Interviewer: The target is a bacterial transcriptional regulator of the PadR family: MSTIDLIILGILIKRPMNAYEIVHYVENDQVDRMIKISTPAIYKSCKRLFQAGYLTGKTEKEGENPEKVIYSINAAGKKYFYELIRNFSSKIQPFYIDFNAVILNLDRLDREEGLATLLTLKKQIFGWKEWILEHEKDMKTAPFPVKTIIKQYRMTFSALSDWIEQTIREFKKE

The starting design is a 65-residue minibinder: GKKEEIKKVRAIAYYIRDNAPPSKRKQYIKDLAEYFADWLDREGYEDYDPEEAELYDFLDDIYYL

Folding the sequences together gives this model.
């Protein structure tokens, strides 16, 4: 069960596409900024979904271009798509933040080292917050799913910004 | 054949991993994956193959370095 499969099936609900067109859709709609999805993963997933019986394929030749398989989602694929929607929306997996490993080791650092580490982390968090704020301006006309995900990131990094500032204040009192 | 092409793509992927500037690695891997996918289509390899999938997994690992 894969979020990449869900994305590809969702794209193919709109219209049939070959794998190259799916890669372009992901890039043009900036899907790869919102989830972890790569070009190799798309090519792999298309063939996996086809083997699993969720896609039908039609080989087409366009002029002098090489033959390409045009994928269409079939009835089984649509059923699987709705199953994936249900499964991913009904149970949220725990998420972990990688820099928590740094936080867990703060008491193994000298006080100066610990403060410098926290200030470095603050700079990274604030850099992401500023990047998101700038790019959110560009997304005002985007479809609702894109807009709400960008808003989610903005709210997340705003909260992390508040958290790191408070953490530094508390660390200085220790 | 396909085995030889997989070897070539893997060799190029190792070269990208070891030599590409960080700012260009994703684009180079994207181009390599597209080349290989296009080659498979031209040669008529439409079916799922675990060896192809392994190669795509290797490219994906490098893509996210």
């Amino acid at each position: 069960m894969s979020t990449i499969d869900l994305i590809i099936l969702g794209i193919l609900i709109k219209r049939p596409m070959n794998a190259y067109e799916i890669v372009h859709y992901v890039e043009n709609d900036q899907v790869d900024r919102m989830i972890k999805i790569s070009t190799p993963a798309i090519y792999k997933s298309c063939k996996r979904l086809f083997q699993a019986g969720y896609l039908t394929g039609k080989t087409e030749k366009e002029g002098e271009n090489p033959e390409k398989v045009i994928y269409s989602i079939n009835a089984a694929g649509k059923k699987y798509f709705y199953e994936l929607i249900r499964n991913f929306s009904s149970k949220i997996q725990p998420f972990y933040i990688d820099f928590n490993a740094v936080i867990l080791n703060l008491d193994r650092l000298d006080r100066e080292e610990g403060l410098a580490t926290l200030l470095t982390l603050k700079k990274q968090i604030f850099g992401w917050k500023e990047w998101i704020l700038e790019h959110e301006k560009d997304m005002k006309t985007a479809p609702f799913p894109v807009k709400t995900i960008i808003k989610q990131y903005r709210m997340t990094f705003s909260a992390l910004s508040d958290w790191i500032e408070q953490t530094i204040r508390e660390f200085k009192k220790e | 054949g396909k085995k030889e092409e997989i070897k070539k793509v893997r060799a190029i992927a190792y070269y990208i991993r070891d030599n590409a500037p960080p700012s260009k690695r994703k684009q180079y891997i994207k181009d390599l994956a597209e080349y290989f996918a296009d080659w498979l289509d031209r040669e008529g390899y439409e079916d799922y193959d675990p060896e192809e999938a392994e190669l795509y997994d290797f490219l994906d690992d490098i893509y996210y370095l």

Where do they meet?

Designer: Binder helices 2 and 3, and the loop between them, lie against a target helix carrying P40, Y43, K44 and K47. Target Y20, E27, S38 and residues around K68 flank the site. Every structure and binding change here is a computational prediction, not an observation. Each mutant is compared with the template, the best design so far.

Interviewer: Binder L40, in helix 2, only grazes target K47. Is L40→P a predicted upgrade?

Designer: No, it's a downgrade. The proline makes no lasting contact, and binder R42, E46 and A53 lose interactions, despite new hydrogen bonds elsewhere. Proline probably distorts the helix.

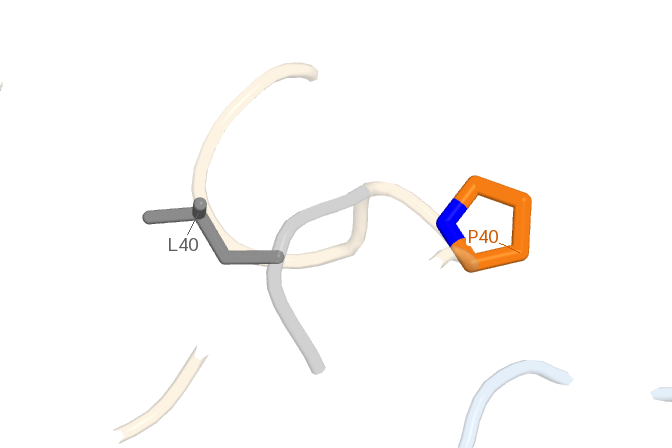
L40→P with the old binder overlaid on the new pose, the old side chain gray and the new orange; target residues, blue in the close-ups, are too distant to appear. Throughout, dashed lines are the polar contacts of just the one model drawn; the description keeps to bonds found in a majority of the models.

Interviewer: Binder E34, in helix 2, rests against target Y20 and Y43, while D60, in helix 3, hydrogen-bonds to target S38. Is E34→M with D60→N a gain or a loss?

Designer: Seemingly a large loss. No reliable binding arrangement is predicted, so there are no contacts to explain it, and either substitution could be responsible.

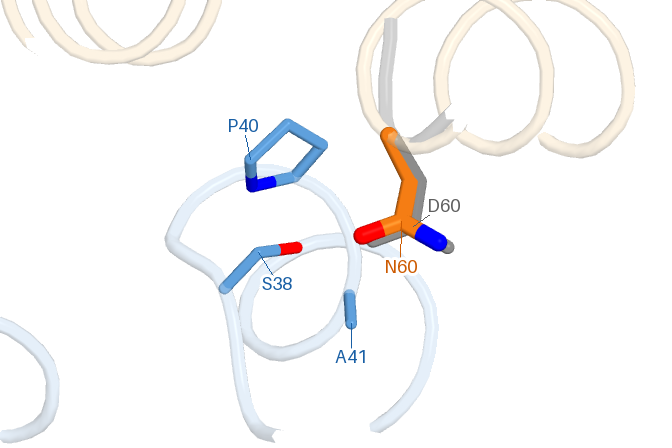
D60→N overlaid on the template's pose, with target S38, P40 and A41.

Interviewer: Binder Y56, in helix 3, lies against target P40, Y43 and K44. Does Y56→V strengthen binding?

Designer: No, predicted binding gets much weaker, and the binder's placement becomes uncertain. Valine is presumably too short to replace a ring spanning that surface.

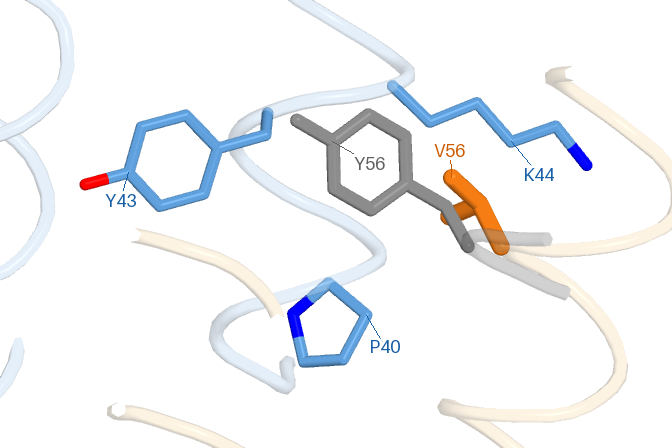
Y56→V with target P40, Y43 and K44.

Interviewer: Binder Y48, in the loop, touches target K47, R48 and Q51. Is Y48→L an upgrade when combined with D60→Y, at the position bonding to target S38?

Designer: No, it's a steep predicted downgrade. Without a trustworthy modelled complex, I can't separate their effects.

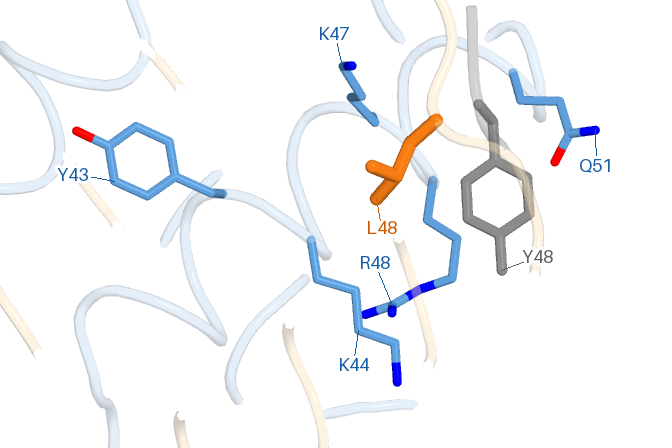
Y48→L overlaid on the template's pose, with target Y43, K44, K47, R48 and Q51.

Interviewer: Binder loop residue E46 hydrogen-bonds to target T59 and touches V69. Binder Y63, in helix 3, leans on target S38. How do you rate E46→N with Y63→Q?

Designer: A large predicted loss, with no convincing fit. Both side chains shrink and may lose their reach, but neither can be blamed individually.

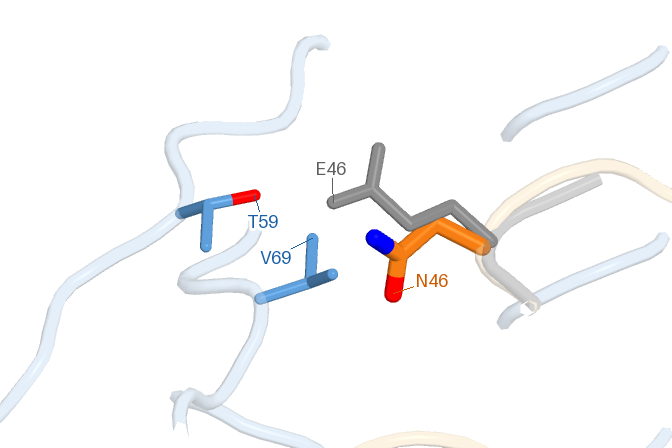
E46→N overlaid on the template's pose, with target T59 and V69.

Interviewer: Binder R42, in helix 2, rests on target P66. Does R42→N strengthen binding?

Designer: No, predicted binding stays about the same. Asparagine hardly reaches P66, suggesting that this contact contributes little. The template keeps its arginine.

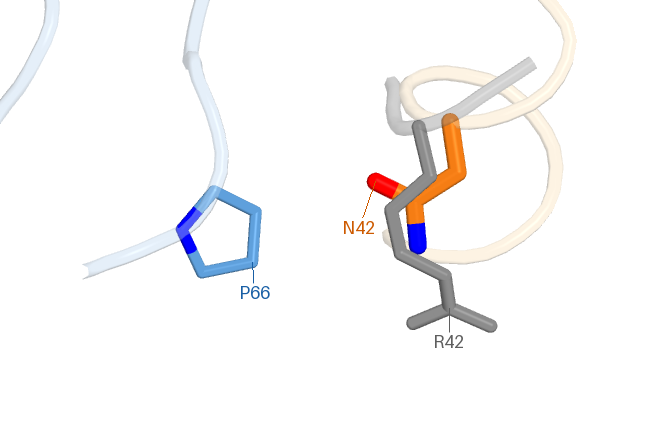
R42→N with target P66.

Interviewer: Binder K30, in helix 2, forms a salt bridge with target E27 and touches T39. Binder loop residue D47 brushes target K47. Is K30→R with D47→A an upgrade?

Designer: No, it's predicted to be a sideways move, so neither is kept. Arginine preserves the positive charge and the same contacts, and alanine remains marginal to the interface.

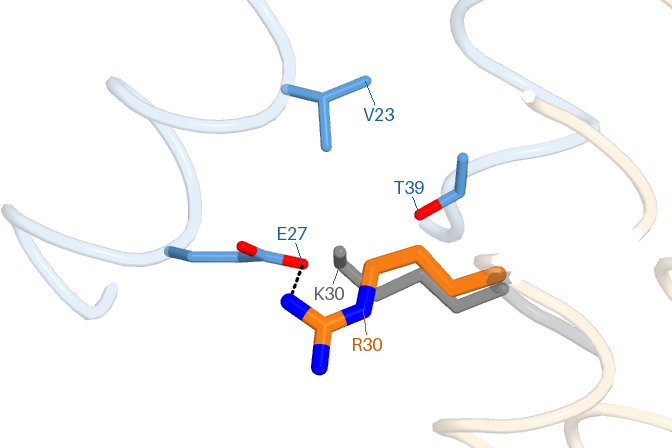
K30→R with target V23, E27 and T39.

Interviewer: Next is E34→L, against target Y20 and Y43, with D41→Y, in helix 2, where the aspartate skims target E67 and K68. Gain or loss?

Designer: A loss, by prediction. Leucine adds target T39, and tyrosine bonds to the backbone of target E67 while lying along E67, K68 and V69. But binder E46 loses target T59 and V69, and binder A33 loses target Y43. The new contacts may come at their neighbours' expense.

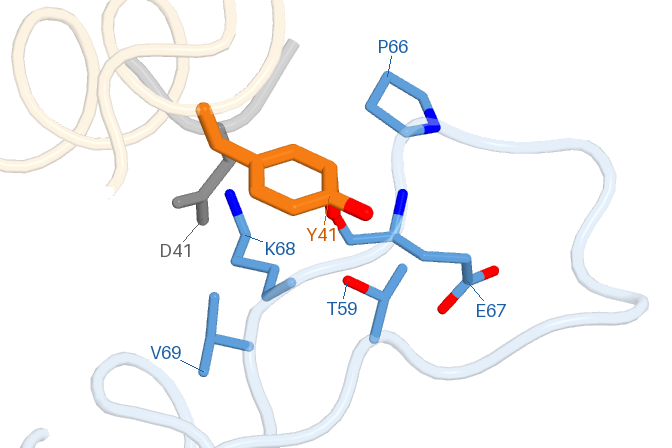
D41→Y with target T59, P66, E67, K68 and V69.

Interviewer: Does E46→R, at the loop position meeting target T59 and V69, strengthen binding?

Designer: Yes, it strengthens predicted binding, and this mutant becomes the template. Arginine gives up the T59 hydrogen bond, keeps V69 and forms a salt bridge with target E67. Its length and positive charge both plausibly help.

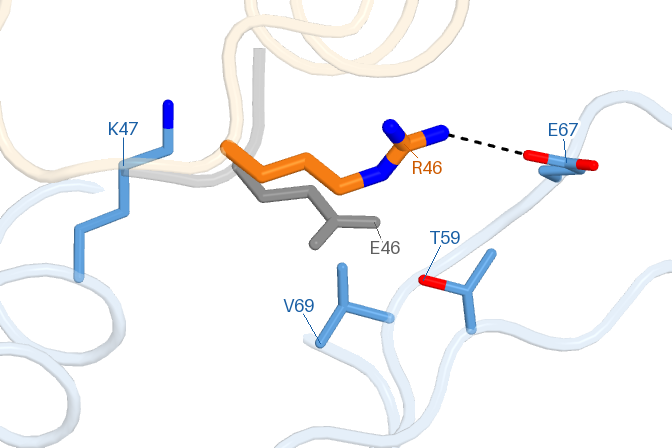
E46→R with target K47, T59, E67 and V69.

Interviewer: Binder D47 has only that faint contact with target K47. Is D47→K an upgrade?

Designer: No, the prediction is a sideways move, and the aspartate stays. Lysine merely brushes target K47 and Q51, probably too lightly for its charge to matter.

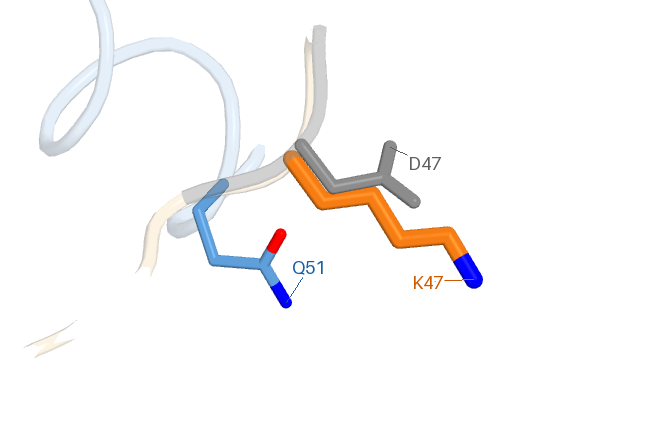
D47→K with target Q51.

Interviewer: Binder Y45, in the loop, bonds through its backbone to target K47, and A53, in helix 3, touches target K44. What is your view of Y45→D with A53→D?

Designer: It computes as a loss. Both contacts survive, but neither aspartate forms a salt bridge. Binder R46 leaves target E67 and V69 for a backbone bond to Q51, so a rearranged loop may be the cost.

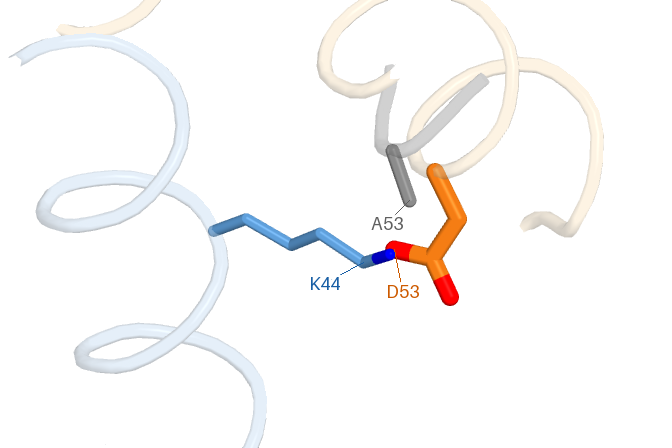
A53→D with target K44.

Interviewer: Does Y56→E, replacing the ring against target P40, Y43 and K44, strengthen binding?

Designer: No, modelled binding gets weaker. Glutamate keeps P40 and K44 but misses Y43, and makes no salt bridge with the lysine. The lost aromatic contact is a likely cause.

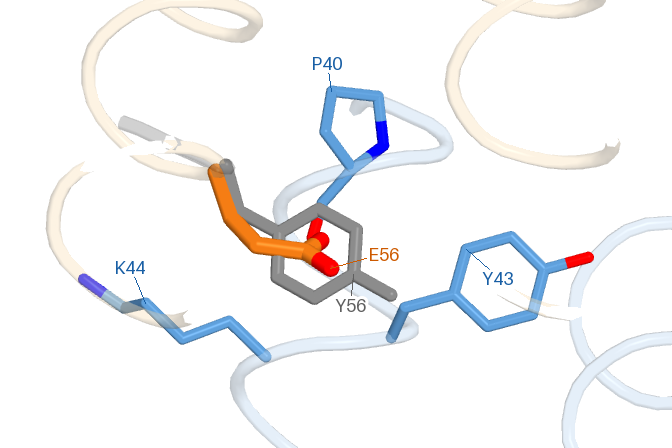
Y56→E with target P40, Y43 and K44.

Interviewer: Is A53→V, beside target K44, an upgrade on its own?

Designer: No, it's a predicted downgrade. Valine still touches K44, but binder Y48 loses target K47. A branched side chain may crowd this spot, and it suits a helix less than alanine does.

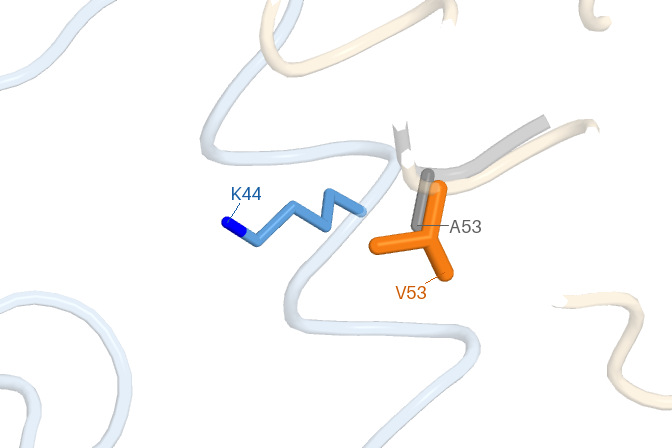
A53→V with target K44.

Interviewer: Binder L40 grazes target K47, and Y48 meets target K47, R48 and Q51. Is L40→F with Y48→F a gain or a loss?

Designer: Seemingly a loss in the prediction. Binder F40 settles against target K47, while F48 adds K44 and a backbone bond to Q51. However, binder Y45 loses its bond to K47, and R46 its bridge to target E67. The added bulk may shift the loop, though the contacts don't settle the cause.

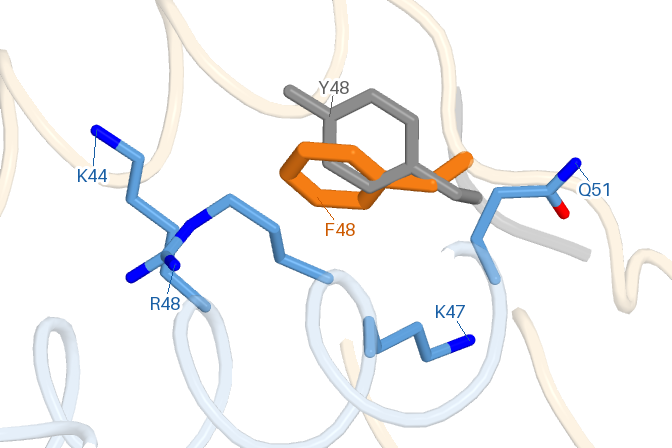
Y48→F with target K44, K47, R48 and Q51.

Interviewer: Binder E34 lies on target Y20 and Y43, and D60 bonds to target S38. Does E34→S with D60→I strengthen binding?

Designer: No, computed binding stays about the same, and the template stands. Serine loses Y20 but hydrogen-bonds to Y43, while isoleucine trades the S38 bond for nonpolar contact with target P40 and A41. The exchanges may balance out.

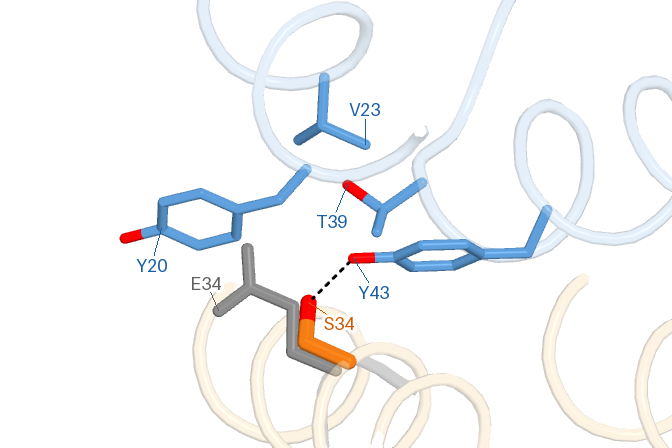
E34→S with target Y20, V23, T39 and Y43.

Interviewer: Is Y56→Q an upgrade at the position facing target P40, Y43 and K44?

Designer: No, it's predicted to be a downgrade. Like glutamate, neutral glutamine retains P40 and K44 but misses Y43. That points to the missing ring more than to charge.

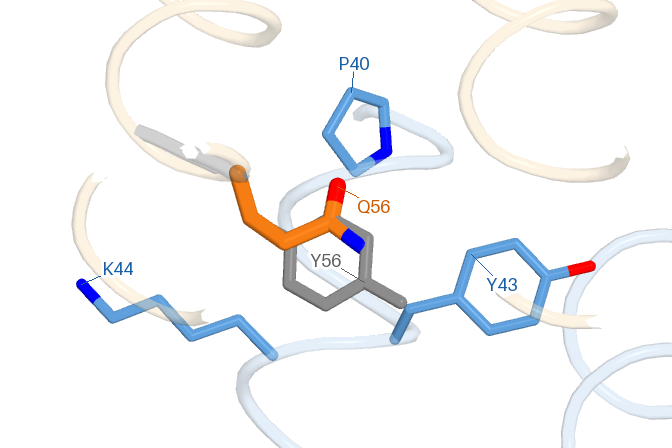
Y56→Q with target P40, Y43 and K44.

Interviewer: Now take E34→K, against target Y20 and Y43, with Y48→I, against target K47, R48 and Q51. Gain or loss?

Designer: A predicted gain, and both join R46 in the template. Lysine keeps both tyrosine contacts, despite sitting near the like charge of target K68. Isoleucine retains K47 and Q51, trades R48 for target K44, and bonds through its backbone to Q51. Binder D41 now hydrogen-bonds to the backbone of target V69, while binder R46 reaches target F50 and drops its E67 bridge. The loop may seat better, but neither substitution can take sole credit.

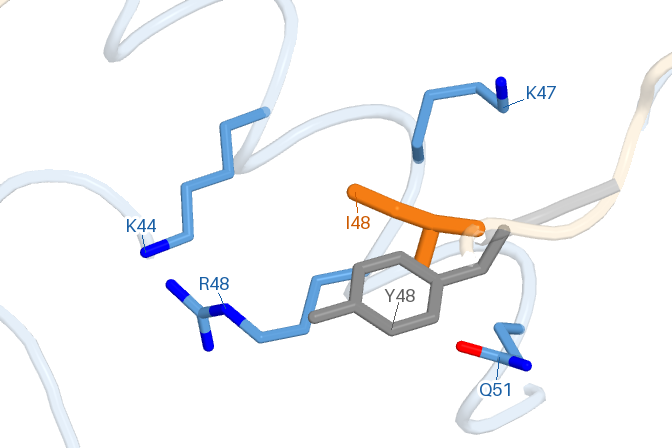
Y48→I with target K44, K47, R48 and Q51.

Interviewer: Binder I48 contacts target K44, K47 and Q51, and Y56 covers target P40, Y43 and K44. Does I48→D with Y56→W strengthen binding?

Designer: No, predicted binding gets far weaker, and no dependable arrangement emerges. Aspartate removes nonpolar surface and tryptophan may be too bulky, but either could be the cause.

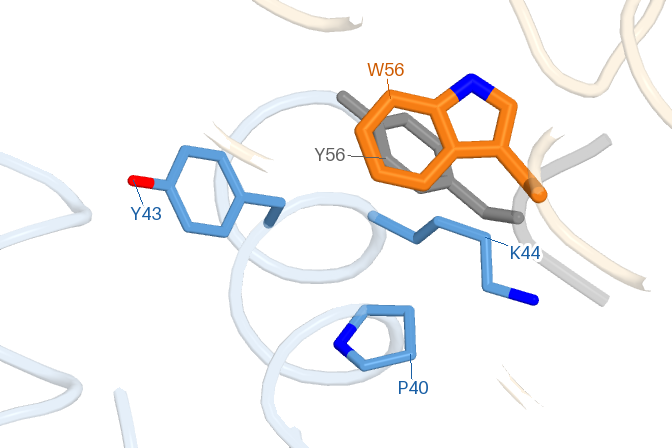
Y56→W with target P40, Y43 and K44.

Interviewer: Which design comes out best overall?

Designer: The one carrying E34→K, E46→R and Y48→I, with a confidently modelled interface and far better predicted binding than the start: GKKEEIKKVRAIAYYIRDNAPPSKRKQYIKDLAKYFADWLDREGYRDIDPEEAELYDFLDDIYYL

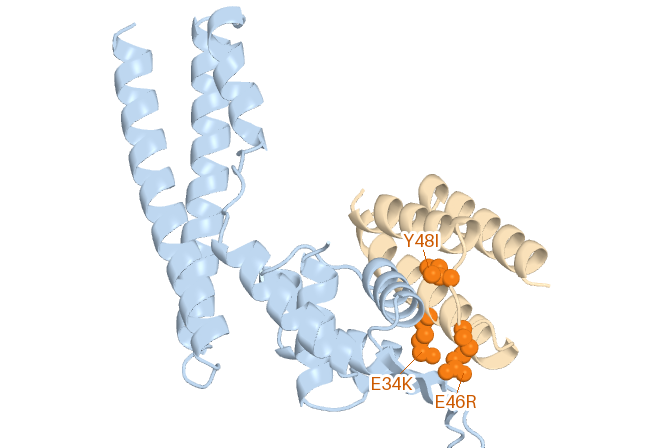
The final complex, with the target pale blue, the binder pale orange and the side chains that differ from the start as orange spheres.

Interviewer: What does this target want from a binder?

Designer: The predictions favor tyrosine at binder position 56, spanning target P40, Y43 and K44, with nonpolar I29, A33, A37 and L59 around it. In the loop they favor arginine at 46, apparently for its reach toward target V69, since the best design does without the E67 bridge. Isoleucine at 48 and lysine at 34 are supported only as a pair.

Salt bridges surround this core: binder K30 with target E27, and binder D38, E52 and D57 with target K68, K47 and K44 respectively. Binder D60, Y63 and Y64 hold the target loop around S38. These contacts persist, though their individual worth is untested. Binder positions 42 and 47 look tolerant.

The predictions argue against smaller, nonaromatic side chains at 56, proline in helix 2, enlarging A53, and adding contacts that displace those the loop already makes.